Substitutions in a nanobody against an ASCH domain protein

The target is an ASCH domain-containing protein from the Terrabacteria group: MSGVYERWRFGTDNDKLVKLVLNGDKRATTSLYDEYVTNNEKVPKVGDRSIILFDDGRDACLIENVEVIVTEFKNITEDLAFIEGEGDKSLAYYRDEHIRIFKSIDTNFCDESKVVFEVFKVVEKYDF

The binder is a nanobody (VHH) that starts as: QVQLVESGGGLVQAGGSLRLSCAASGSIFGSYGMGWYRQAPGKQRELVATIFAEGVTGYADSVKGRFTISRDNAKNTVYLQMNSLKPEDTAVYYCRHLIITDERITEYWGQGTQVTVSS

Predicted starting complex, target first:
Amino acid sequence: MSGVYERWRFGTDNDKLVKLVLNGDKRATTSLYDEYVTNNEKVPKVGDRSIILFDDGRDACLIENVEVIVTEFKNITEDLAFIEGEGDKSLAYYRDEHIRIFKSIDTNFCDESKVVFEVFKVVEKYDF
Amino acid sequence: QVQLVESGGGLVQAGGSLRLSCAASGSIFGSYGMGWYRQAPGKQRELVATIFAEGVTGYADSVKGRFTISRDNAKNTVYLQMNSLKPEDTAVYYCRHLIITDERITEYWGQGTQVTVSS
Repeated sequence: MSGVYERWRFGTDNDKLVKLVLNGDKRATTSLYDEYVTNNEKVPKVGDRSIILFDDGRDACLIENVEVIVTEFKNITEDLAFIEGEGDKSLAYYRDEHIRIFKSIDTNFCDESKVVFEVFKVVEKYDF
Repeated sequence: QVQLVESGGGLVQAGGSLRLSCAASGSIFGSYGMGWYRQAPGKQRELVATIFAEGVTGYADSVKGRFTISRDNAKNTVYLQMNSLKPEDTAVYYCRHLIITDERITEYWGQGTQVTVSS
């Protein structure tokens, strides 16, 4: 089963974010739409399953996308920031952190940049 | 052209329970997120609970364990079961539905329902 699914890490502060997923606070993730286009990768869709890894490469959990939203960054709402679950779960925190991260990836990042917002459920947690 | 109608508010004694309902009417093509907000006098509106597909939920710390959000997709209705109510829960409660069309997120808000918790 684990060899069938895509395996990945969050871009920054991975183990911290993995712990938020495992404790239930984080149920969404945001990525740049153009990264999929540039890397010739399929945009995630509902029903996709993947394995999130710890920094040391161990499998942490299996997730399944339940909603996928492709929209401009400026359109992310308070509800979406809340379920992404980072920091104090506020939209302000969400925006500040993602602007910092996304500008480090794409210097042209702006409010009109397209993002992929994946809402997921945890199908299985692995014991470590 | 979505209209949201809240019901279930009222006066209740501390320790009591209320169930709020919010039904969407008009043309709707699939709410992907539903939620409840509240605003007490003199305070900013705050998110209370939100629900997405497959029962994925989030709760404000102040209500976690006491409130339960649920949805009925066939009726485009979201519910908030509020147990162990405290005077601090006194507020106008607003529902919100999020709808995605053509990569736009459209927010629909109800007019609000008053919840008053007496000590």

The site joins target strands, including V66 to T71 and V119 to K121, with a helical region bearing D79, L80, F82 and I83. The binder's CDR2 lies across both, CDR1 and CDR3 meet over target I69, and binder Y37, T50 and R96 make polar contacts with target D79. Residues are numbered sequentially along each chain, without an antibody scheme.

All structures and effects on binding described here come from a prediction model, not from experiments. Each candidate is made from the working design, the best so far, and compared with it.

What happens with I100R, in CDR3?

Result: A large predicted loss. I100 rests against target I69, whereas the arginine version cannot be placed reliably on the target. A charged group probably suits this hydrophobic contact poorly.

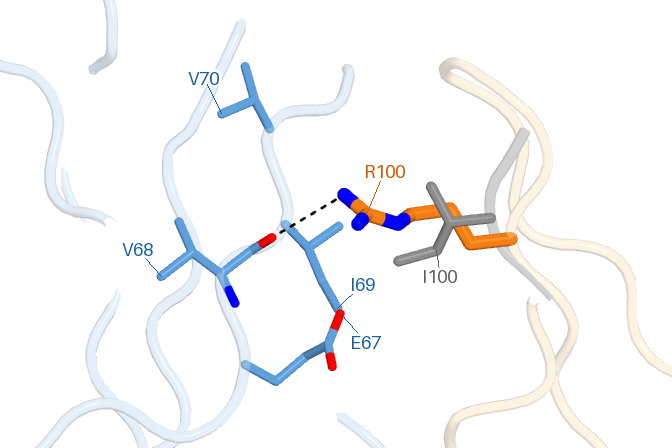
I100R beside target E67, V68, I69 and V70, with the old side chain gray, the new one orange and target residues blue. Throughout, dashed lines are the polar contacts of just the one model drawn; a bond that most other predictions lack is treated as absent in the text.

How does A53K, in CDR2, fare?

Result: The candidate is expected to be a much weaker binder. A53 fits against target V66 and E67, its backbone hydrogen bonding to E67. With lysine, no dependable complex emerges. The long side chain may lack room, despite the opposite charge nearby.

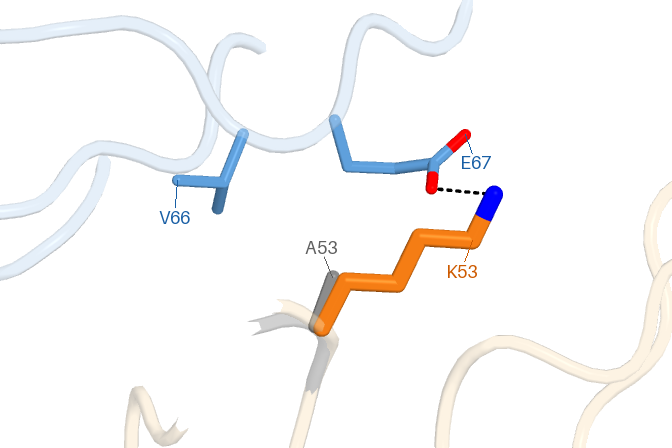
A53K with target V66 and E67.

What does E54S do in CDR2?

Result: Predicted affinity is far lower. E54 touches target V66 and forms a salt bridge with target K121. Serine cannot make that charge pair, which may be why the binder's placement becomes uncertain.

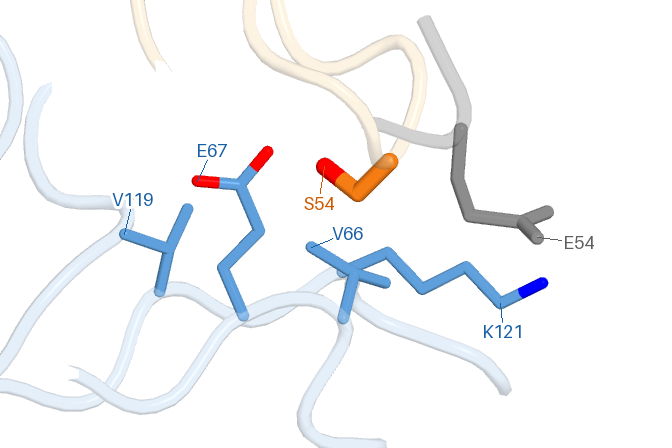
E54S laid onto the earlier design's pose, with target V66, E67, V119 and K121.

How does I100L, in CDR3, compare?

Result: It is about level by the score, and the starting design stays. Leucine meets target I69 as isoleucine does, suggesting that this hydrophobic contact tolerates different branching.

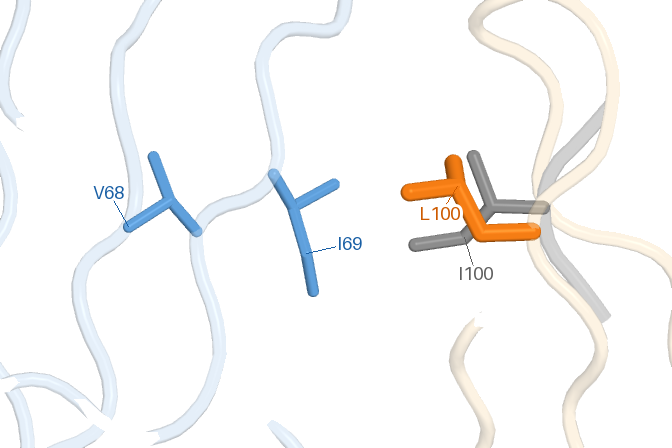
I100L next to target V68 and I69.

What follows from Y32L, in CDR1?

Result: A predicted gain, and this candidate becomes the working design. Tyrosine lies against target E67 and I69, while leucine keeps only I69; binder I105 also leaves target N75. A smaller aliphatic side chain may fit I69 more comfortably, but the contacts alone do not explain the gain.

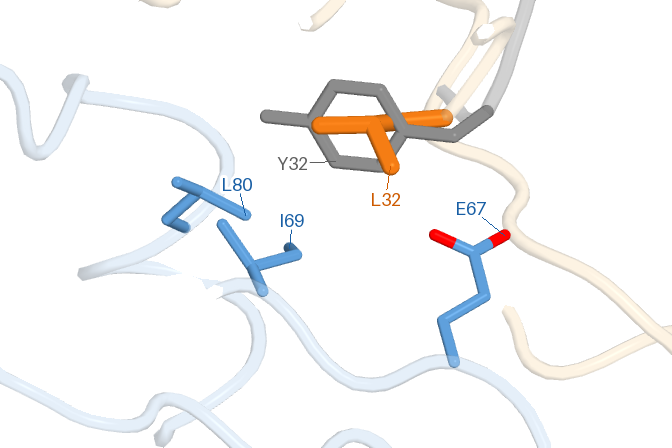
Y32L with target E67, I69 and L80.

With L32 in place, what does E54S do in CDR2?

Result: It is inferior by the score. Serine touches target V66 and E67, but the salt bridge to target K121 disappears. Binder F52 also loses target V119, and binder A53 no longer nestles against V66 and E67. Although E54 sits near the like charge of target E64, it seems worth keeping in both backgrounds.

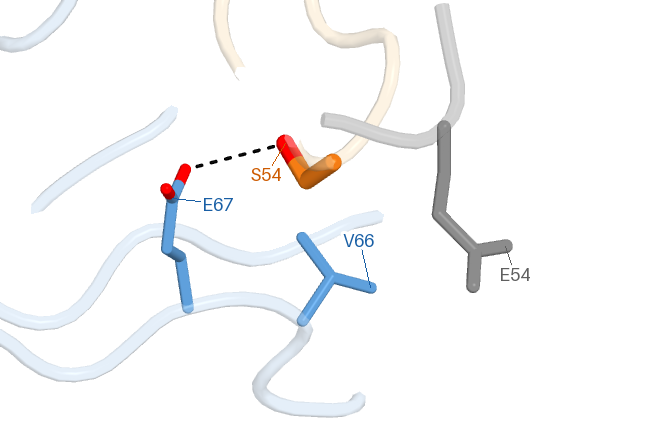
E54S with the old binder laid onto the new pose, beside target V66 and E67.

What is the effect of I105F, in CDR3?

Result: Predicted affinity is lower. In the working design, I105 touches target T71; phenylalanine also reaches target I69, N75, T77 and L80. Binder L32 gains target E67, but binder L98 and E107 lose target D79 and T77, respectively. The ring may win its contacts by displacing its neighbors.

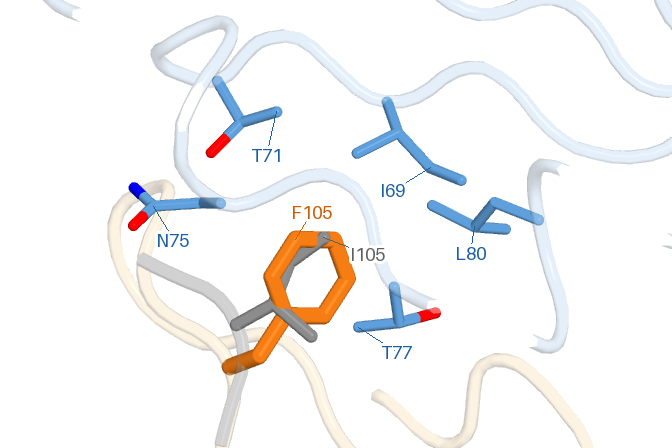
I105F among target I69, T71, N75, T77 and L80.

How does F52I, in CDR2, turn out?

Result: This candidate is expected to be a weaker binder. F52 spans target E67, D79, L80, I83 and V119, and isoleucine retains only the hydrophobic ones. Binder A53 loses target E67, hydrogen bond included, and binder E54 loses target V66. New contacts from binder L32 and T50 apparently cannot replace the ring's broad coverage.

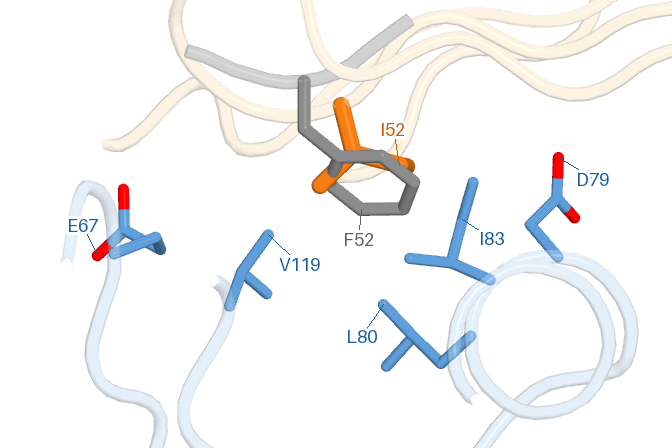
F52I with target E67, D79, L80, I83 and V119.

What comes of V56S, in CDR2?

Result: It is far inferior by the score, with no trustworthy binding arrangement. Valine sits among target I83, V119 and the long side chains of R27 and K121. Small, polar serine presumably leaves their hydrocarbon surfaces poorly covered.

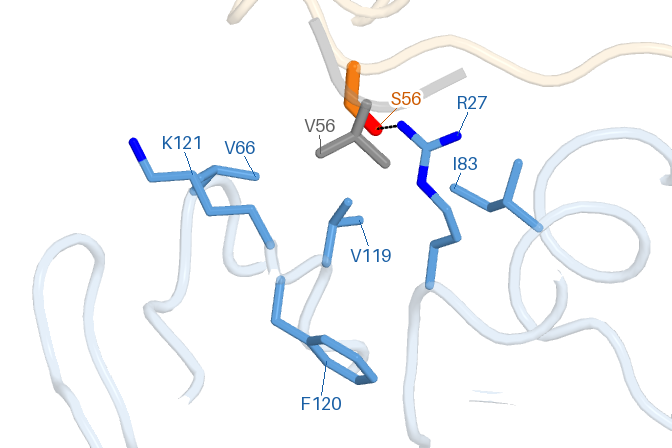
V56S among target R27, V66, I83, V119, F120 and K121.

How does F52L, in CDR2, perform?

Result: The predicted loss is large. Leucine keeps target I83 and V119 but gives up E67, D79 and L80, while binder A53 comes away from target V66 and E67. Added contacts at binder T50 and a salt bridge from binder D61 to target K89 suggest a shifted binder. Together with F52I, this implies that the position needs the ring's size or shape as well as hydrophobicity.

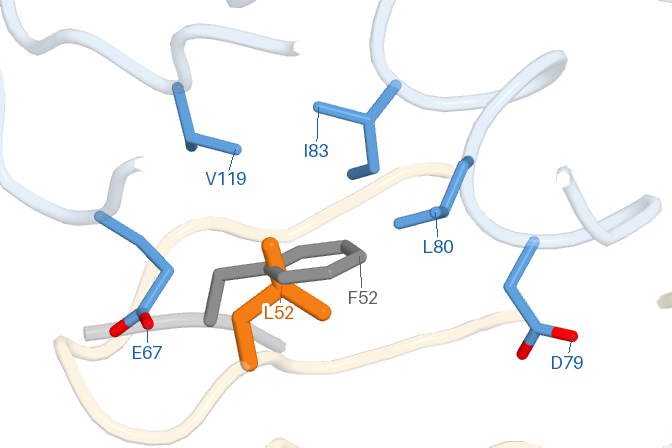
F52L beside target E67, D79, L80, I83 and V119.

What does L98H do in CDR3?

Result: It lowers predicted affinity. Leucine leans on target D79 and L80; histidine hydrogen bonds to D79 and touches target T77, leaving L80. Binder I105 regains target N75, and binder E107 loses T77. Since D79 already has polar partners, another may be worth less than leucine's nonpolar contact.

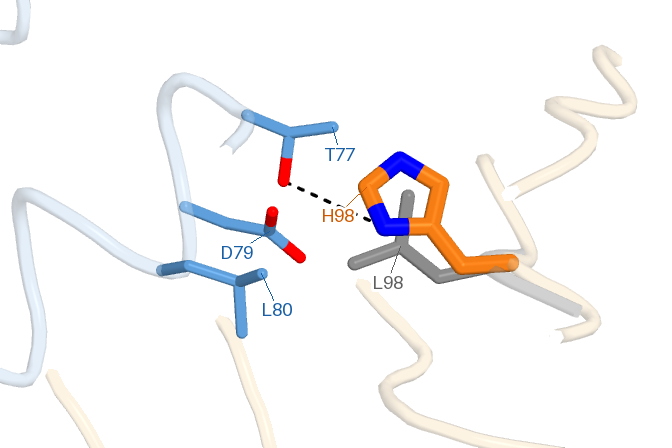
L98H with target T77, D79 and L80.

What happens with A53S, in CDR2?

Result: Predicted affinity is essentially unchanged, and alanine stays. Serine preserves the contacts with target V66 and E67 and adds a hydrogen bond to E67. A small side chain seems to fit, with the new bond perhaps only repaying the cost of shedding water.

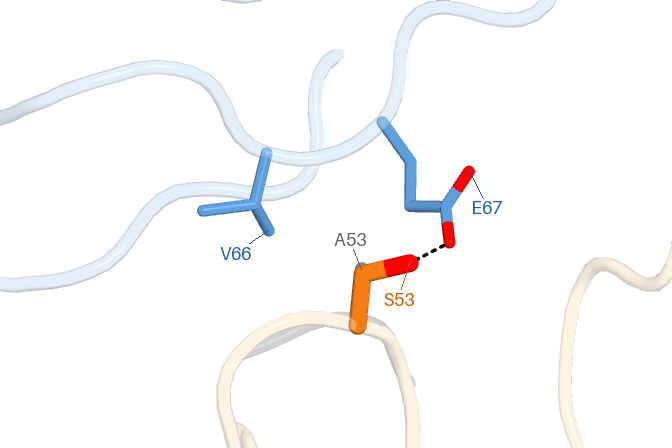
A53S next to target V66 and E67.

How does G33K, in CDR1, fare?

Result: It is expected to be a far weaker binder. Glycine only grazes target E67, and the lysine version has no reliable position on the target. There may be too little space for a long side chain, or the loop may need glycine's flexibility.

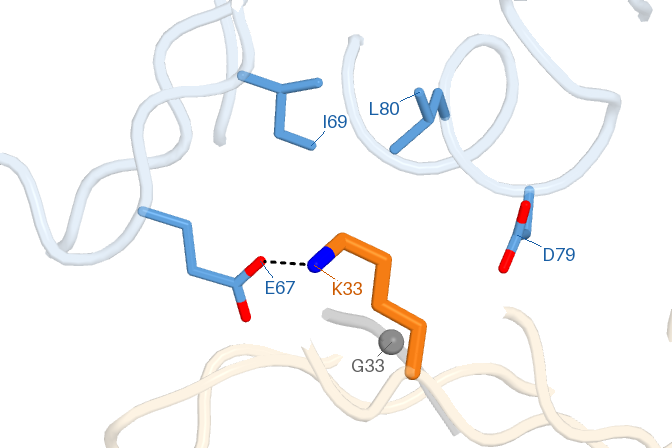
G33K with target E67, I69, D79 and L80.

What is the effect of D102N, in CDR3?

Result: The candidate is inferior by the score. Neither residue makes lasting contact with the target, so the contacts offer no explanation. An effect on loop shape or overall charge is possible.

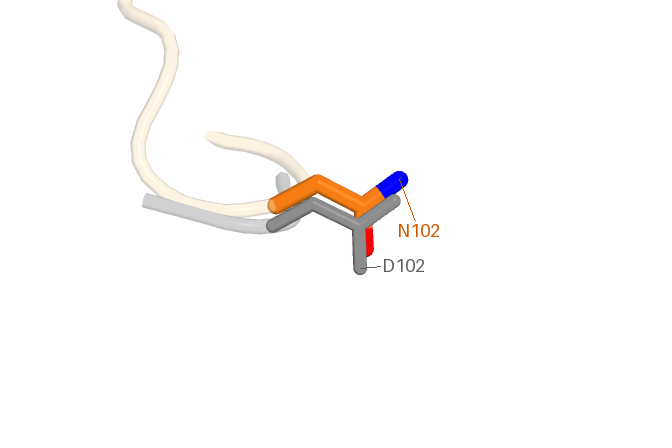
D102N, with no target residue close enough to be drawn.

What follows from I100Y, in CDR3?

Result: Predicted affinity is higher, and the substitution joins the working design. Tyrosine keeps the contact with target I69 and adds a hydrogen bond to the backbone of target V70. Binder L32 gains target E67, while binder L47 loses target D79. The ring probably supplies the nonpolar surface that arginine serves poorly, and the hydroxyl makes a bond unavailable to isoleucine or leucine.

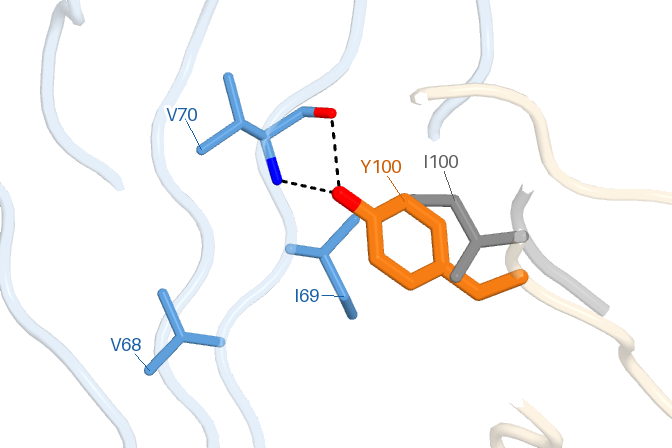
I100Y beside target V68, I69 and V70.

The best design is Y32L+I100Y, which has a confidently modelled interface and is expected to be a much stronger binder than the start: QVQLVESGGGLVQAGGSLRLSCAASGSIFGSLGMGWYRQAPGKQRELVATIFAEGVTGYADSVKGRFTISRDNAKNTVYLQMNSLKPEDTAVYYCRHLIYTDERITEYWGQGTQVTVSS

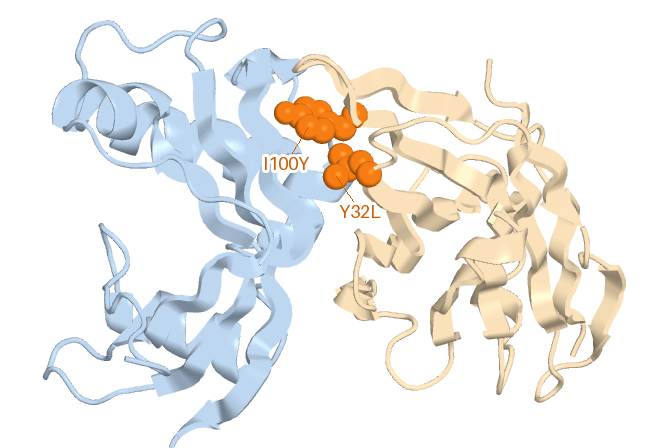
The whole final complex, with the target pale blue, the binder pale orange and the side chains of Y32L+I100Y as orange spheres.

The predictions favor a binder whose CDR2 fits closely between the target's strands and helix. That means an aromatic F52 over target L80, I83 and V119, a small alanine or serine at 53 against target V66 and E67, an acidic E54 facing target K121, and a hydrophobic V56 beside target I83 and V119.

Around target I69, they favor uncharged side chains with nonpolar surface: leucine at binder position 32 and tyrosine at 100, which also reaches the target backbone. Leucine is preferred to histidine at binder position 98, beside target D79. The polar contacts from binder Y37, T50 and R96 to D79 persist in the best design, as does the salt bridge from binder E103 to target K114, although no candidate tests them.

The predictions argue against lysine at binder positions 33 and 53, arginine at 100, aliphatic replacements for F52, serine at 54 or 56, phenylalanine at 105 and asparagine at 102. They favor preserving the existing fit over adding contacts that disturb it.